# Nanobody variants against a Succinimonas YqcC family protein

The target was a YqcC family protein from Succinimonas, with this sequence: MSSFKELETILSEMENELKNLGLWDVPEPATEAFKSESPFYLDTMSFNEWLHYVLIRRLRDVIAASGKLPGKVRIFPYAYEYYNEDRSRYMGLLRSIHRLDSFFERTAAAS

The starting nanobody, numbered sequentially rather than by an antibody scheme, was: QVKLQQSGGGLVQPGGSLRLSCAASESDLRLYNAGWYRQAPGNQRELVATIYARGNTNYADSVKGRFTISRDNAKNTVYLQMNNLEPGDTAVYYCNLKFILRAGPENNYWGQGTQVTVSS

Here is the predicted structure of the unmutated complex.
């Protein structure tokens, strides 16, 4: 399976987990929210909004353009703490985020 | 490591135009917010223009209507078109990339700088 095909599979799993939680079909944040310089845009949007409209959207753009994938990113530790009061509900989403971190780690090591 | 190579500066008379280029390698601009900064002698480095990964832009008041930031994702290059240049635009111009995922302290990258001189 190509790296792009594997990445899209992981992103689709994340999308499905967000849909199951009722967190995917939400309004896109206002344009000003995307000007944040804070990690995960935590001052201007919720984490599910960041996953949908920043992370997944941009990575799909890179896949579609056959662009160079980013190096290591660490999303899972933040996600794990973000959902700390209801982790059992979010476990499917958390597993998909862990898969994404692992994918980037492997891709960075192979380059 | 993202590597940035700038070009396009020089000497121009007031009212003239220049186009600055910033070519990125070893990364994909779709994952970055890009900006141009400038530093005149004796001054602090200041933000001139930003183009966000989404494509929207922002400009300092002093350059609105005269400068246009753009990007060409296929060429992995950011541009600053500078029109109707004034002596006050004289500075070293720097391109900057900020990784939109912000996963650590090393998510900012700077070009080497390009001199722009506007003189009569």
């Amino acid at each position: 399976m190509s790296s792009f095909k594997e990445l899209e599979t992981i992103l689709s799993e994340m999308e499905n987990e967000l849909k199951n939680l009722g967190l995917w079909d939400v309004p896109e944040p206002a344009t000003e929210a995307f000007k944040s310089e804070s990690p995960f845009y935590l001052d201007t949007m919720s984490f599910n909004e960041w996953l949908h409209y920043v992370l997944i959207r941009r990575l799909r753009d890179v896949i579609a353009a056959s662009g160079k994938l980013p190096g290591k990113v660490r999303i899972f530790p933040y996600a794990y703490e973000y959902y700390n009061e209801d982790r059992s509900r979010y476990m499917g989403l958390l597993r998909s985020i862990h898969r994404l971190d692992s994918f980037f780690e492997r891709t960075a090591a192979a380059s | 490591q993202v590597k940035l190579q700038q070009s396009g500066g020089g000497l121009v008379q007031p009212g003239g135009s220049l186009r600055l280029s910033c070519a990125a390698s070893e990364s994909d601009l779709r994952l970055y917010n890009a900006g141009w900064y400038r530093q005149a002698p004796g001054n602090q480095r200041e933000l001139v223009a930003t183009i966000y990964a989404r494509g929207n832009t922002n400009y300092a008041d002093s350059v609105k209507g005269r400068f246009t930031i753009s990007r060409d994702n296929a060429k992995n290059t950011v541009y600053l078109q500078m029109n109707n240049l004034e002596p006050g635009d004289t500075a070293v111009y720097y391109c900057n990339l900020k990784f939109i995922l912000r996963a650590g302290p090393e998510n900012n990258y700077w070009g080497q700088g390009t001199q722009v001189t506007v003189s009569s």

All structures and outcomes described here were predicted by computation, not measured in experiments.

## Y52G + K98N

Against the target, the Y52G + K98N form was predicted to perform far worse than the starting design. The binder's Tyr52, in CDR2, had rested against target Lys35, while Lys98, in CDR3, had made a salt bridge with target Glu37. With the ring and the charge both gone, the variant could not be docked reliably. Either loss might have been responsible.

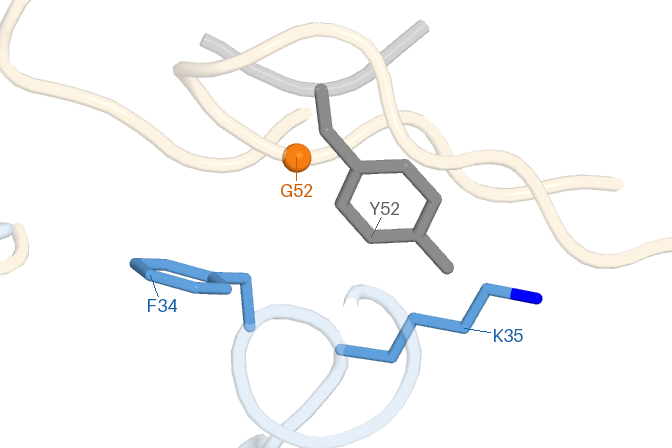
Y52G beside target Phe34 and Lys35, with the old side chain in gray, the new one in orange and target residues in blue. Only one of the repeated predictions is pictured each time, with dashes for its possible hydrogen bonds; the text goes by what most predictions agree on, which may be fewer bonds.

## R30L

R30L greatly improved predicted target engagement and became the running best. In CDR1, Arg30 had lain across the target's helical Asp61, Val62 and Ala65, and leucine kept only Asp61 and Val62. Elsewhere, binder Asp28 reached target Val62, Leu31 reached target Leu59, and Asn33 hydrogen-bonded to the backbone of target Ser36, although Ile100 eased away from target Arg58. The gain may have reflected this wider resettling more than any preference for leucine itself.

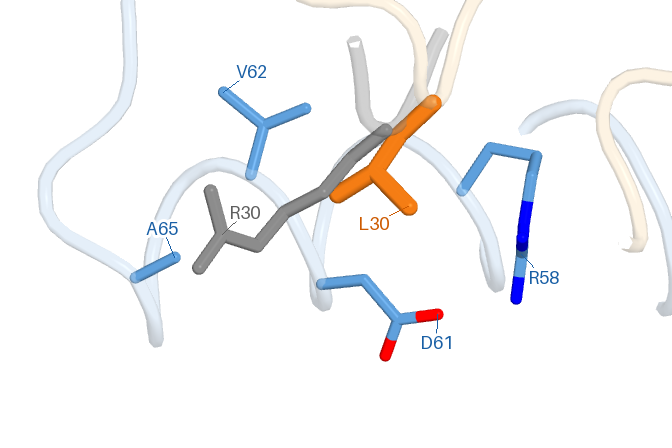
R30L near target Arg58, Asp61, Val62 and Ala65.

## R54E + N56S

As far as predicted binding went, R54E + N56S was beneficial, and both CDR2 changes were carried forward. Glu54 gave up the salt bridge that Arg54 had made with target Glu28 but stayed against target Phe34. Ser56 touched target Lys35, as Asn56 had in the running best. The salt bridge was evidently dispensable, but the contacts neither explained the gain nor showed which change produced it.

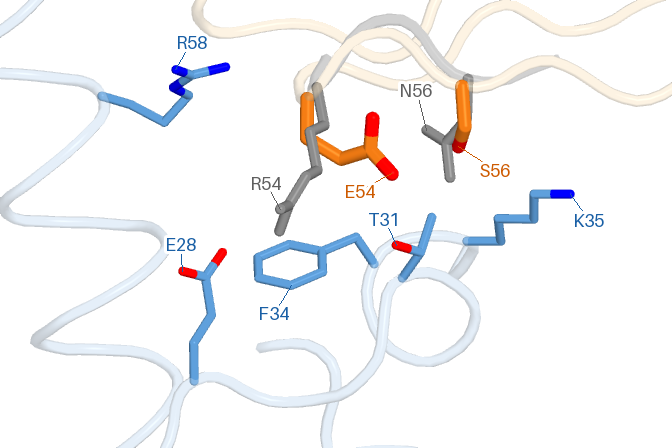
R54E + N56S among target Glu28, Thr31, Phe34, Lys35 and Arg58.

## Y52H + E54P

The Y52H + E54P form was predicted to perform far worse than the running best. His52 stayed against target Lys35 and added a hydrogen bond to target Glu37, while Pro54 kept the contact with target Phe34. Binder Asn33, however, lost its bond to the backbone of target Ser36. The smaller ring or the proline's constrained backbone may have altered how CDR2 sat.

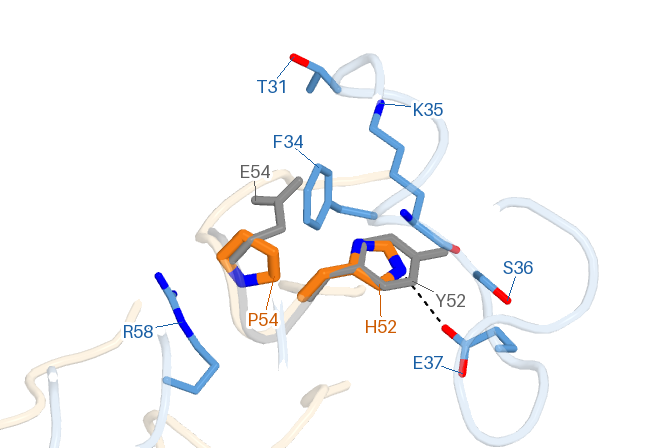
Y52H + E54P beside target Phe34, Lys35, Ser36 and Glu37.

## I100K

I100K sharply reduced predicted engagement relative to the running best. Ile100, in CDR3, had only grazed target Tyr41, Trp50, Val54 and Arg58, yet with lysine there the complex had no dependable placement. A positive charge was probably hard to accommodate among mostly hydrophobic neighbours and next to an arginine.

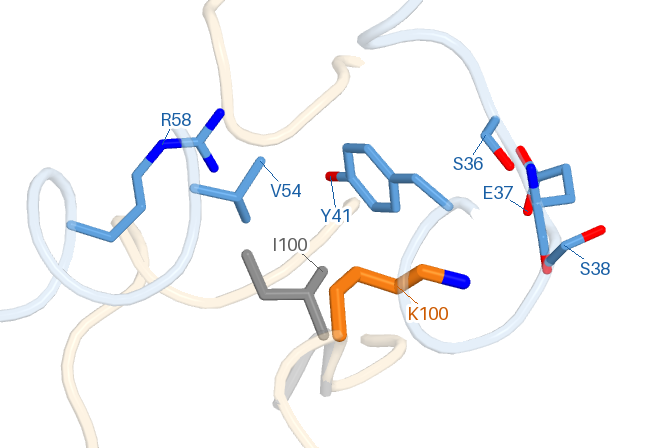
I100K near target Glu37, Tyr41, Val54 and Arg58.

## Y52N + E54N

For predicted binding, Y52N + E54N was strongly detrimental. Asn52 left target Lys35 for Phe34, touching it and hydrogen-bonding to its backbone, while Asn54 remained against that same phenylalanine. Binder Asn33 switched its hydrogen bond from target Ser36 to Tyr41. The new polar contacts apparently could not replace the arrangement around Tyr52, although the change at position 54 may also have contributed.

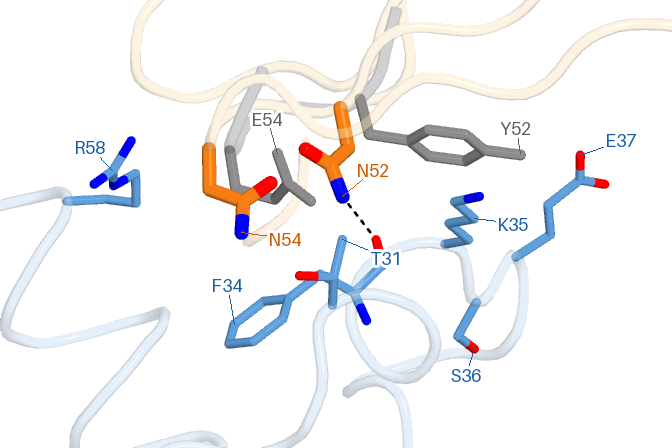
Y52N + E54N next to target Phe34, Lys35 and Ser36.

## Y52W + L101E

Against the target, the Y52W + L101E form was expected to do much worse than the running best. Trp52 touched target Phe34 and Lys35 and hydrogen-bonded to the backbones of Phe34 and Ser36. In CDR3, Leu101 had occupied a hydrophobic patch of target Trp50, Leu55, Leu59 and Val73. Glu101 kept only Trp50, adding side-chain contact and a backbone hydrogen bond with target Phe40.

Binder Ile100 settled against target Val54 and Leu55, and Asn33 again traded target Ser36 for Tyr41. The Lys98 salt bridge disappeared, as did binder Arg102's bond to the backbone of target Lys72. A carboxylate suits such a greasy patch poorly, but the bulkier tryptophan could have shared the blame.

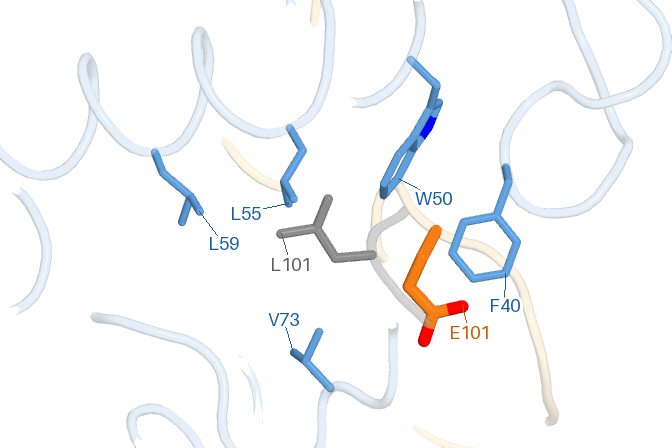
L101E at target Phe40, Trp50, Leu55, Leu59 and Val73.

## S27N + T50Y

Modelled engagement fell below the running best with S27N + T50Y. In CDR1, Asn27 skimmed target Lys68 just as serine had. In CDR2, Tyr50 pressed against target Glu37, which threonine had scarcely reached. The binder lost both the Lys98 salt bridge to Glu37 and the hydrogen bond from the Thr57 backbone to target Lys35, suggesting that the added ring crowded this target loop.

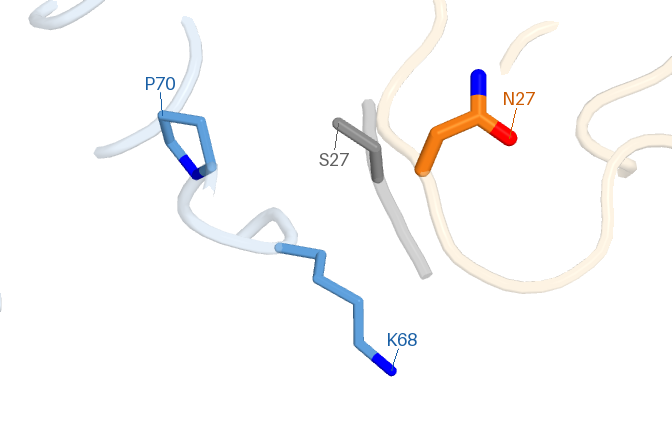
S27N near target Lys68 and Pro70.

## T57Q + L101I

In terms of predicted binding, T57Q + L101I was detrimental. Gln57, in CDR2, lost threonine's backbone hydrogen bond to target Lys35 and made only glancing contact. Ile101 kept target Leu55 and Val73 and found Ile75, but let go of Trp50 and Leu59. Isoleucine branches closer to the backbone than leucine, so it may have fitted the patch less well despite being similarly hydrophobic. Neither change was tested alone.

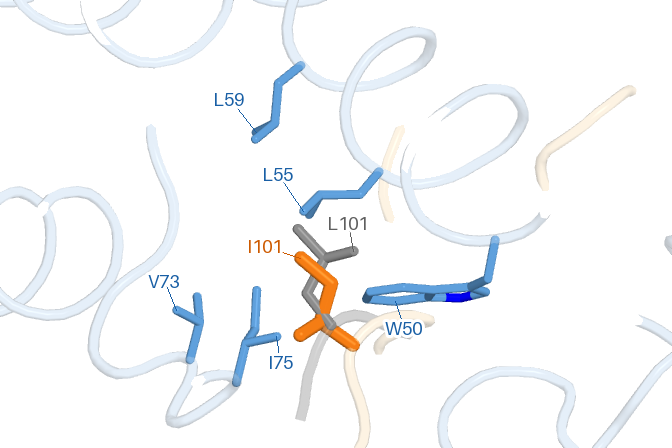
L101I among target Trp50, Leu55, Leu59, Val73 and Ile75.

## E26L + S56T

The E26L + S56T form was predicted to perform worse than the running best. Position 26, in CDR1, stayed at the fringe of target Lys68 with either side chain. Ser56 had sat against target Lys35, whereas Thr56 only brushed it and target Thr31. That looser contact could have mattered, as could removing an acid near a lysine.

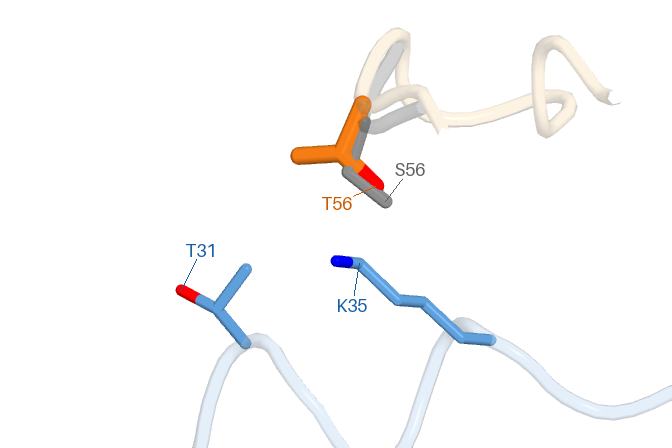
S56T beside target Thr31 and Lys35.

## L31W + A103L

L31W + A103L reduced computed engagement relative to the running best. In CDR1, Leu31 had nestled among target Arg58, Leu59, Val62 and Pro70, and tryptophan kept all but Val62. In CDR3, Leu103 retained alanine's contacts with target Pro39 and Phe40 and added Tyr78.

Binder Tyr52, Phe99 and Ile100 gained interactions with target Glu37, Lys72 and Phe40, respectively. However, binder Leu30 came away from target Asp61 and Val62, and Thr57 lost its backbone bond. The extra bulk seemed to shift the binder at the expense of established contacts.

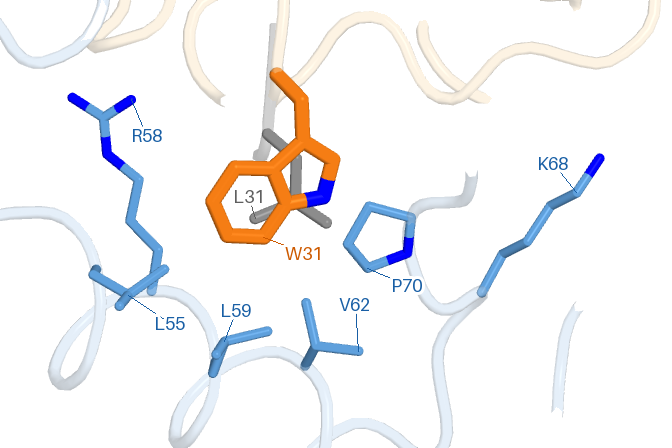
L31W among target Arg58, Leu59, Val62 and Pro70.

## I100L

As far as predicted binding went, I100L was unfavorable. Leucine made firmer contact with target Tyr41, in place of isoleucine's light touches on Tyr41, Trp50, Val54 and Arg58. Over in CDR2, the Thr57 backbone bond to target Lys35 was lost. Taken with I100K, this suggested that position 100 was sensitive to shape as well as charge.

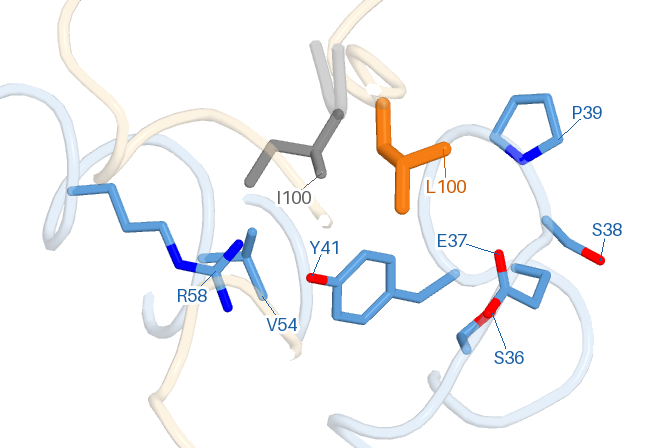
I100L near target Pro39, Tyr41, Val54 and Arg58.

## D28V

Against the target, the D28V form was predicted to perform on a par with the running best, and it was not adopted. Asp28, in CDR1, had touched target Val62. Valine kept that contact and added target Gly67 and Lys68. Neither the lost charge nor the broader contact seemed to count for much here.

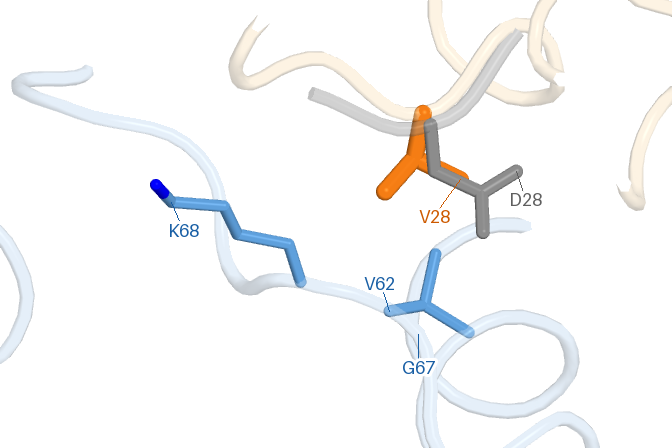
D28V beside target Val62, Gly67 and Lys68.

## Y52T + K98Y

Predicted engagement dropped far below the running best with Y52T + K98Y. Thr52 lost tyrosine's hold on target Lys35 and only skirted Phe34 and Tyr41. Tyr98 could form no salt bridge with target Glu37 and just grazed Pro39. Binder Asn33 once more moved from target Ser36 to Tyr41, while Leu101 and Arg102 picked up target Arg74. As with Y52G + K98N, both holds on the target's Lys35 to Glu37 stretch were removed together, which plausibly explained the decline.

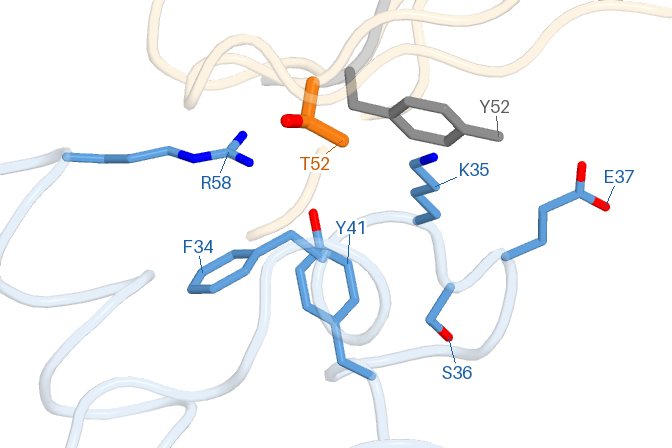
Y52T near target Phe34, Lys35, Glu37 and Tyr41.

## S56D + F99Q

For modelled binding, S56D + F99Q was very damaging. Asp56 still lay against target Lys35. In CDR3, Phe99 had covered target Pro70 and Val73, whereas glutamine hardly reached them or nearby Lys72. Binder Leu31 also lost target Leu59, and Thr57 lost its backbone bond. Replacing an aromatic face with a polar amide on this nonpolar surface was the likelier cause, though it was not isolated.

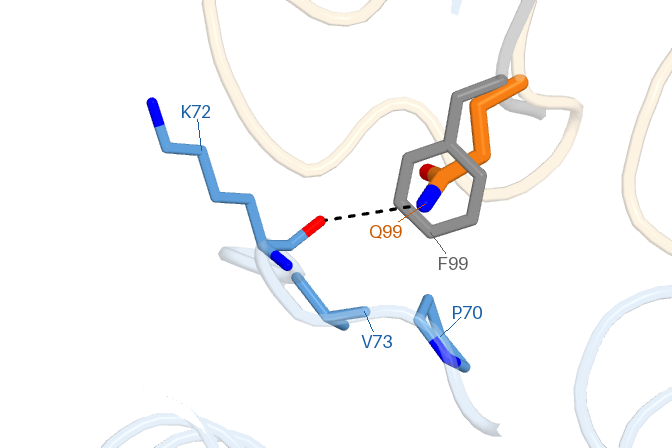
F99Q next to target Pro70, Lys72 and Val73.

## D28N + S56N

The D28N + S56N form was predicted to perform about as well as the running best, which stayed in place. Asn28 exchanged aspartate's contact with target Val62 for a hydrogen bond to the backbone of target Lys68. Asn56, the starting residue, touched target Lys35 as serine had. The Thr57 backbone bond disappeared here too, so its loss did not always bring a penalty.

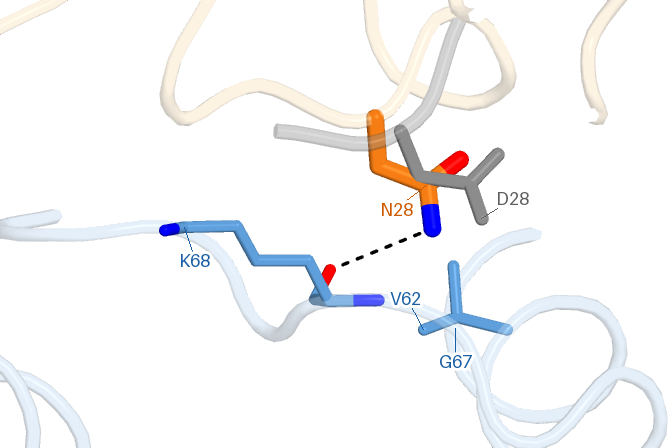
D28N beside target Val62, Gly67 and Lys68.

## K98D + L101V

K98D + L101V left predicted engagement far below the running best, and no credible bound arrangement emerged. Asp98 put a negative charge where lysine had paired with target Glu37. Val101 offered a shorter side chain where leucine had spanned target Trp50, Leu55, Leu59 and Val73. Charge repulsion and an underfilled patch were both reasonable explanations.

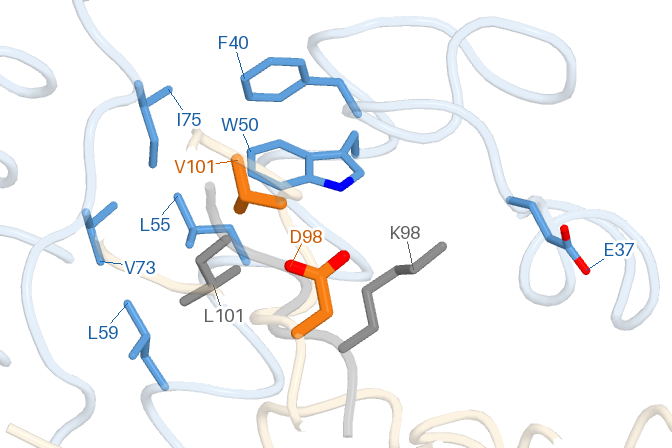
K98D + L101V with target Glu37, Trp50, Leu55, Leu59 and Val73.

## L30R + K98R

As far as predicted binding went, L30R + K98R was beneficial, and it became the running best. The restored Arg30 touched target Asp61 and Val62, as leucine had, and binder Asp28 gained contact with target Lys68. Arg98 kept the positive charge but only approached target Glu37, without lysine's salt bridge.

The contacts did not readily explain the gain. Since removing Arg30 had helped earlier, the best residue there may have depended on the rest of the binder, or K98R may have outweighed a cost of restoring it.

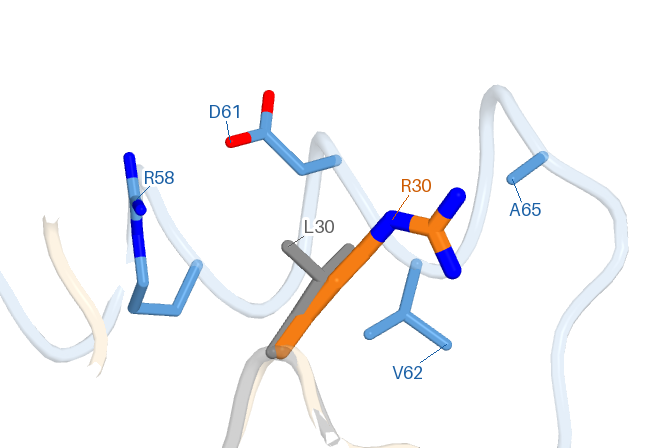
L30R near target Arg58, Asp61, Val62 and Ala65.

## F99L

Against the target, the F99L form was predicted to fall short of the running best. Leucine kept target Pro70 but lost phenylalanine's contact with Val73, and binder Asp28 lost target Lys68. Together with the glutamine variant, this suggested that position 99 needed a broad hydrophobic side chain able to cover both Pro70 and Val73.

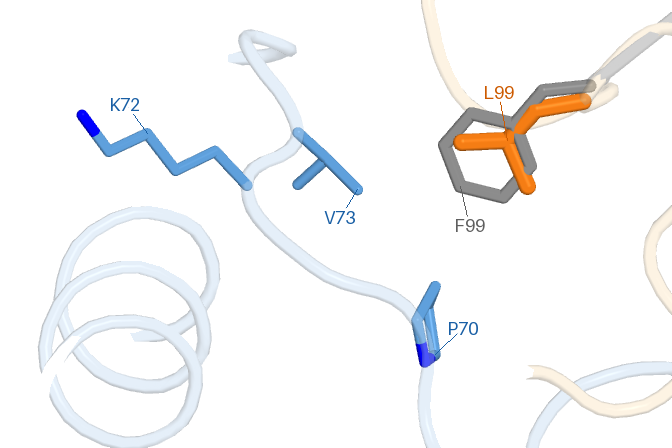
F99L next to target Pro70, Lys72 and Val73.

## The final design

The best design overall was the L30R + K98R variant: QVKLQQSGGGLVQPGGSLRLSCAASESDLRLYNAGWYRQAPGNQRELVATIYAEGSTNYADSVKGRFTISRDNAKNTVYLQMNNLEPGDTAVYYCNLRFILRAGPENNYWGQGTQVTVSS

With position 30 back to arginine, it differed from the start only by R54E + N56S + K98R. It was predicted to bind far better than the starting design, and its interface was modelled with confidence.

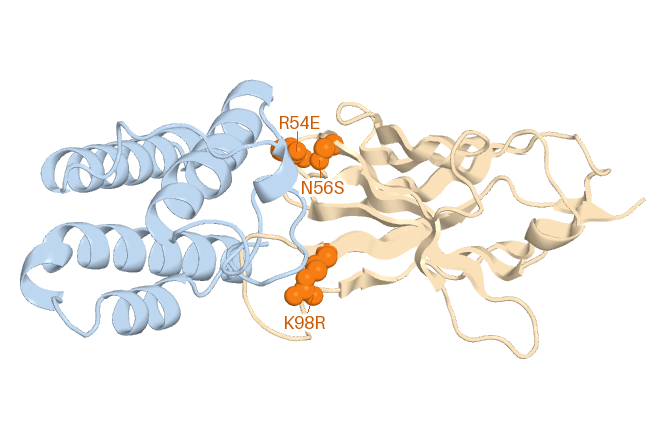
The whole final complex, with the target in pale blue, the binder in pale orange and side chains that differ from the start as orange spheres.

## What the target wanted from a binder

The predictions favored a closely fitted hydrophobic core. Binder Leu101 spanned target Trp50, Leu55, Leu59 and Val73, Phe99 covered target Pro70 and Val73, and Leu31 lay among target Arg58, Leu59, Val62 and Pro70. Single changes supported phenylalanine at 99 and isoleucine at 100, where even leucine fared worse. The evidence for leucine at 31 and 101 came only from paired changes.

Along the target's Phe34 to Glu37 stretch, the predictions favored tyrosine at binder position 52 and a positive residue at 98, though an intact salt bridge was not required. Every variant that replaced Tyr52 or removed that charge did far worse, always with a second change present. Glu54 with Ser56 suited CDR2, and Asn33 and Thr57 supplied supporting hydrogen bonds. In CDR1, position 28 tolerated aspartate, valine or asparagine, and both leucine and arginine at 30 featured in improved designs.

The predictions argued against charged or polar side chains at binder positions 99 to 101, an acid at 98 facing target Glu37, and extra bulk in the variants enlarging position 50 or positions 31 and 103. New contacts often accompanied poorer outcomes, so preserving the existing fit was generally favored over adding to it.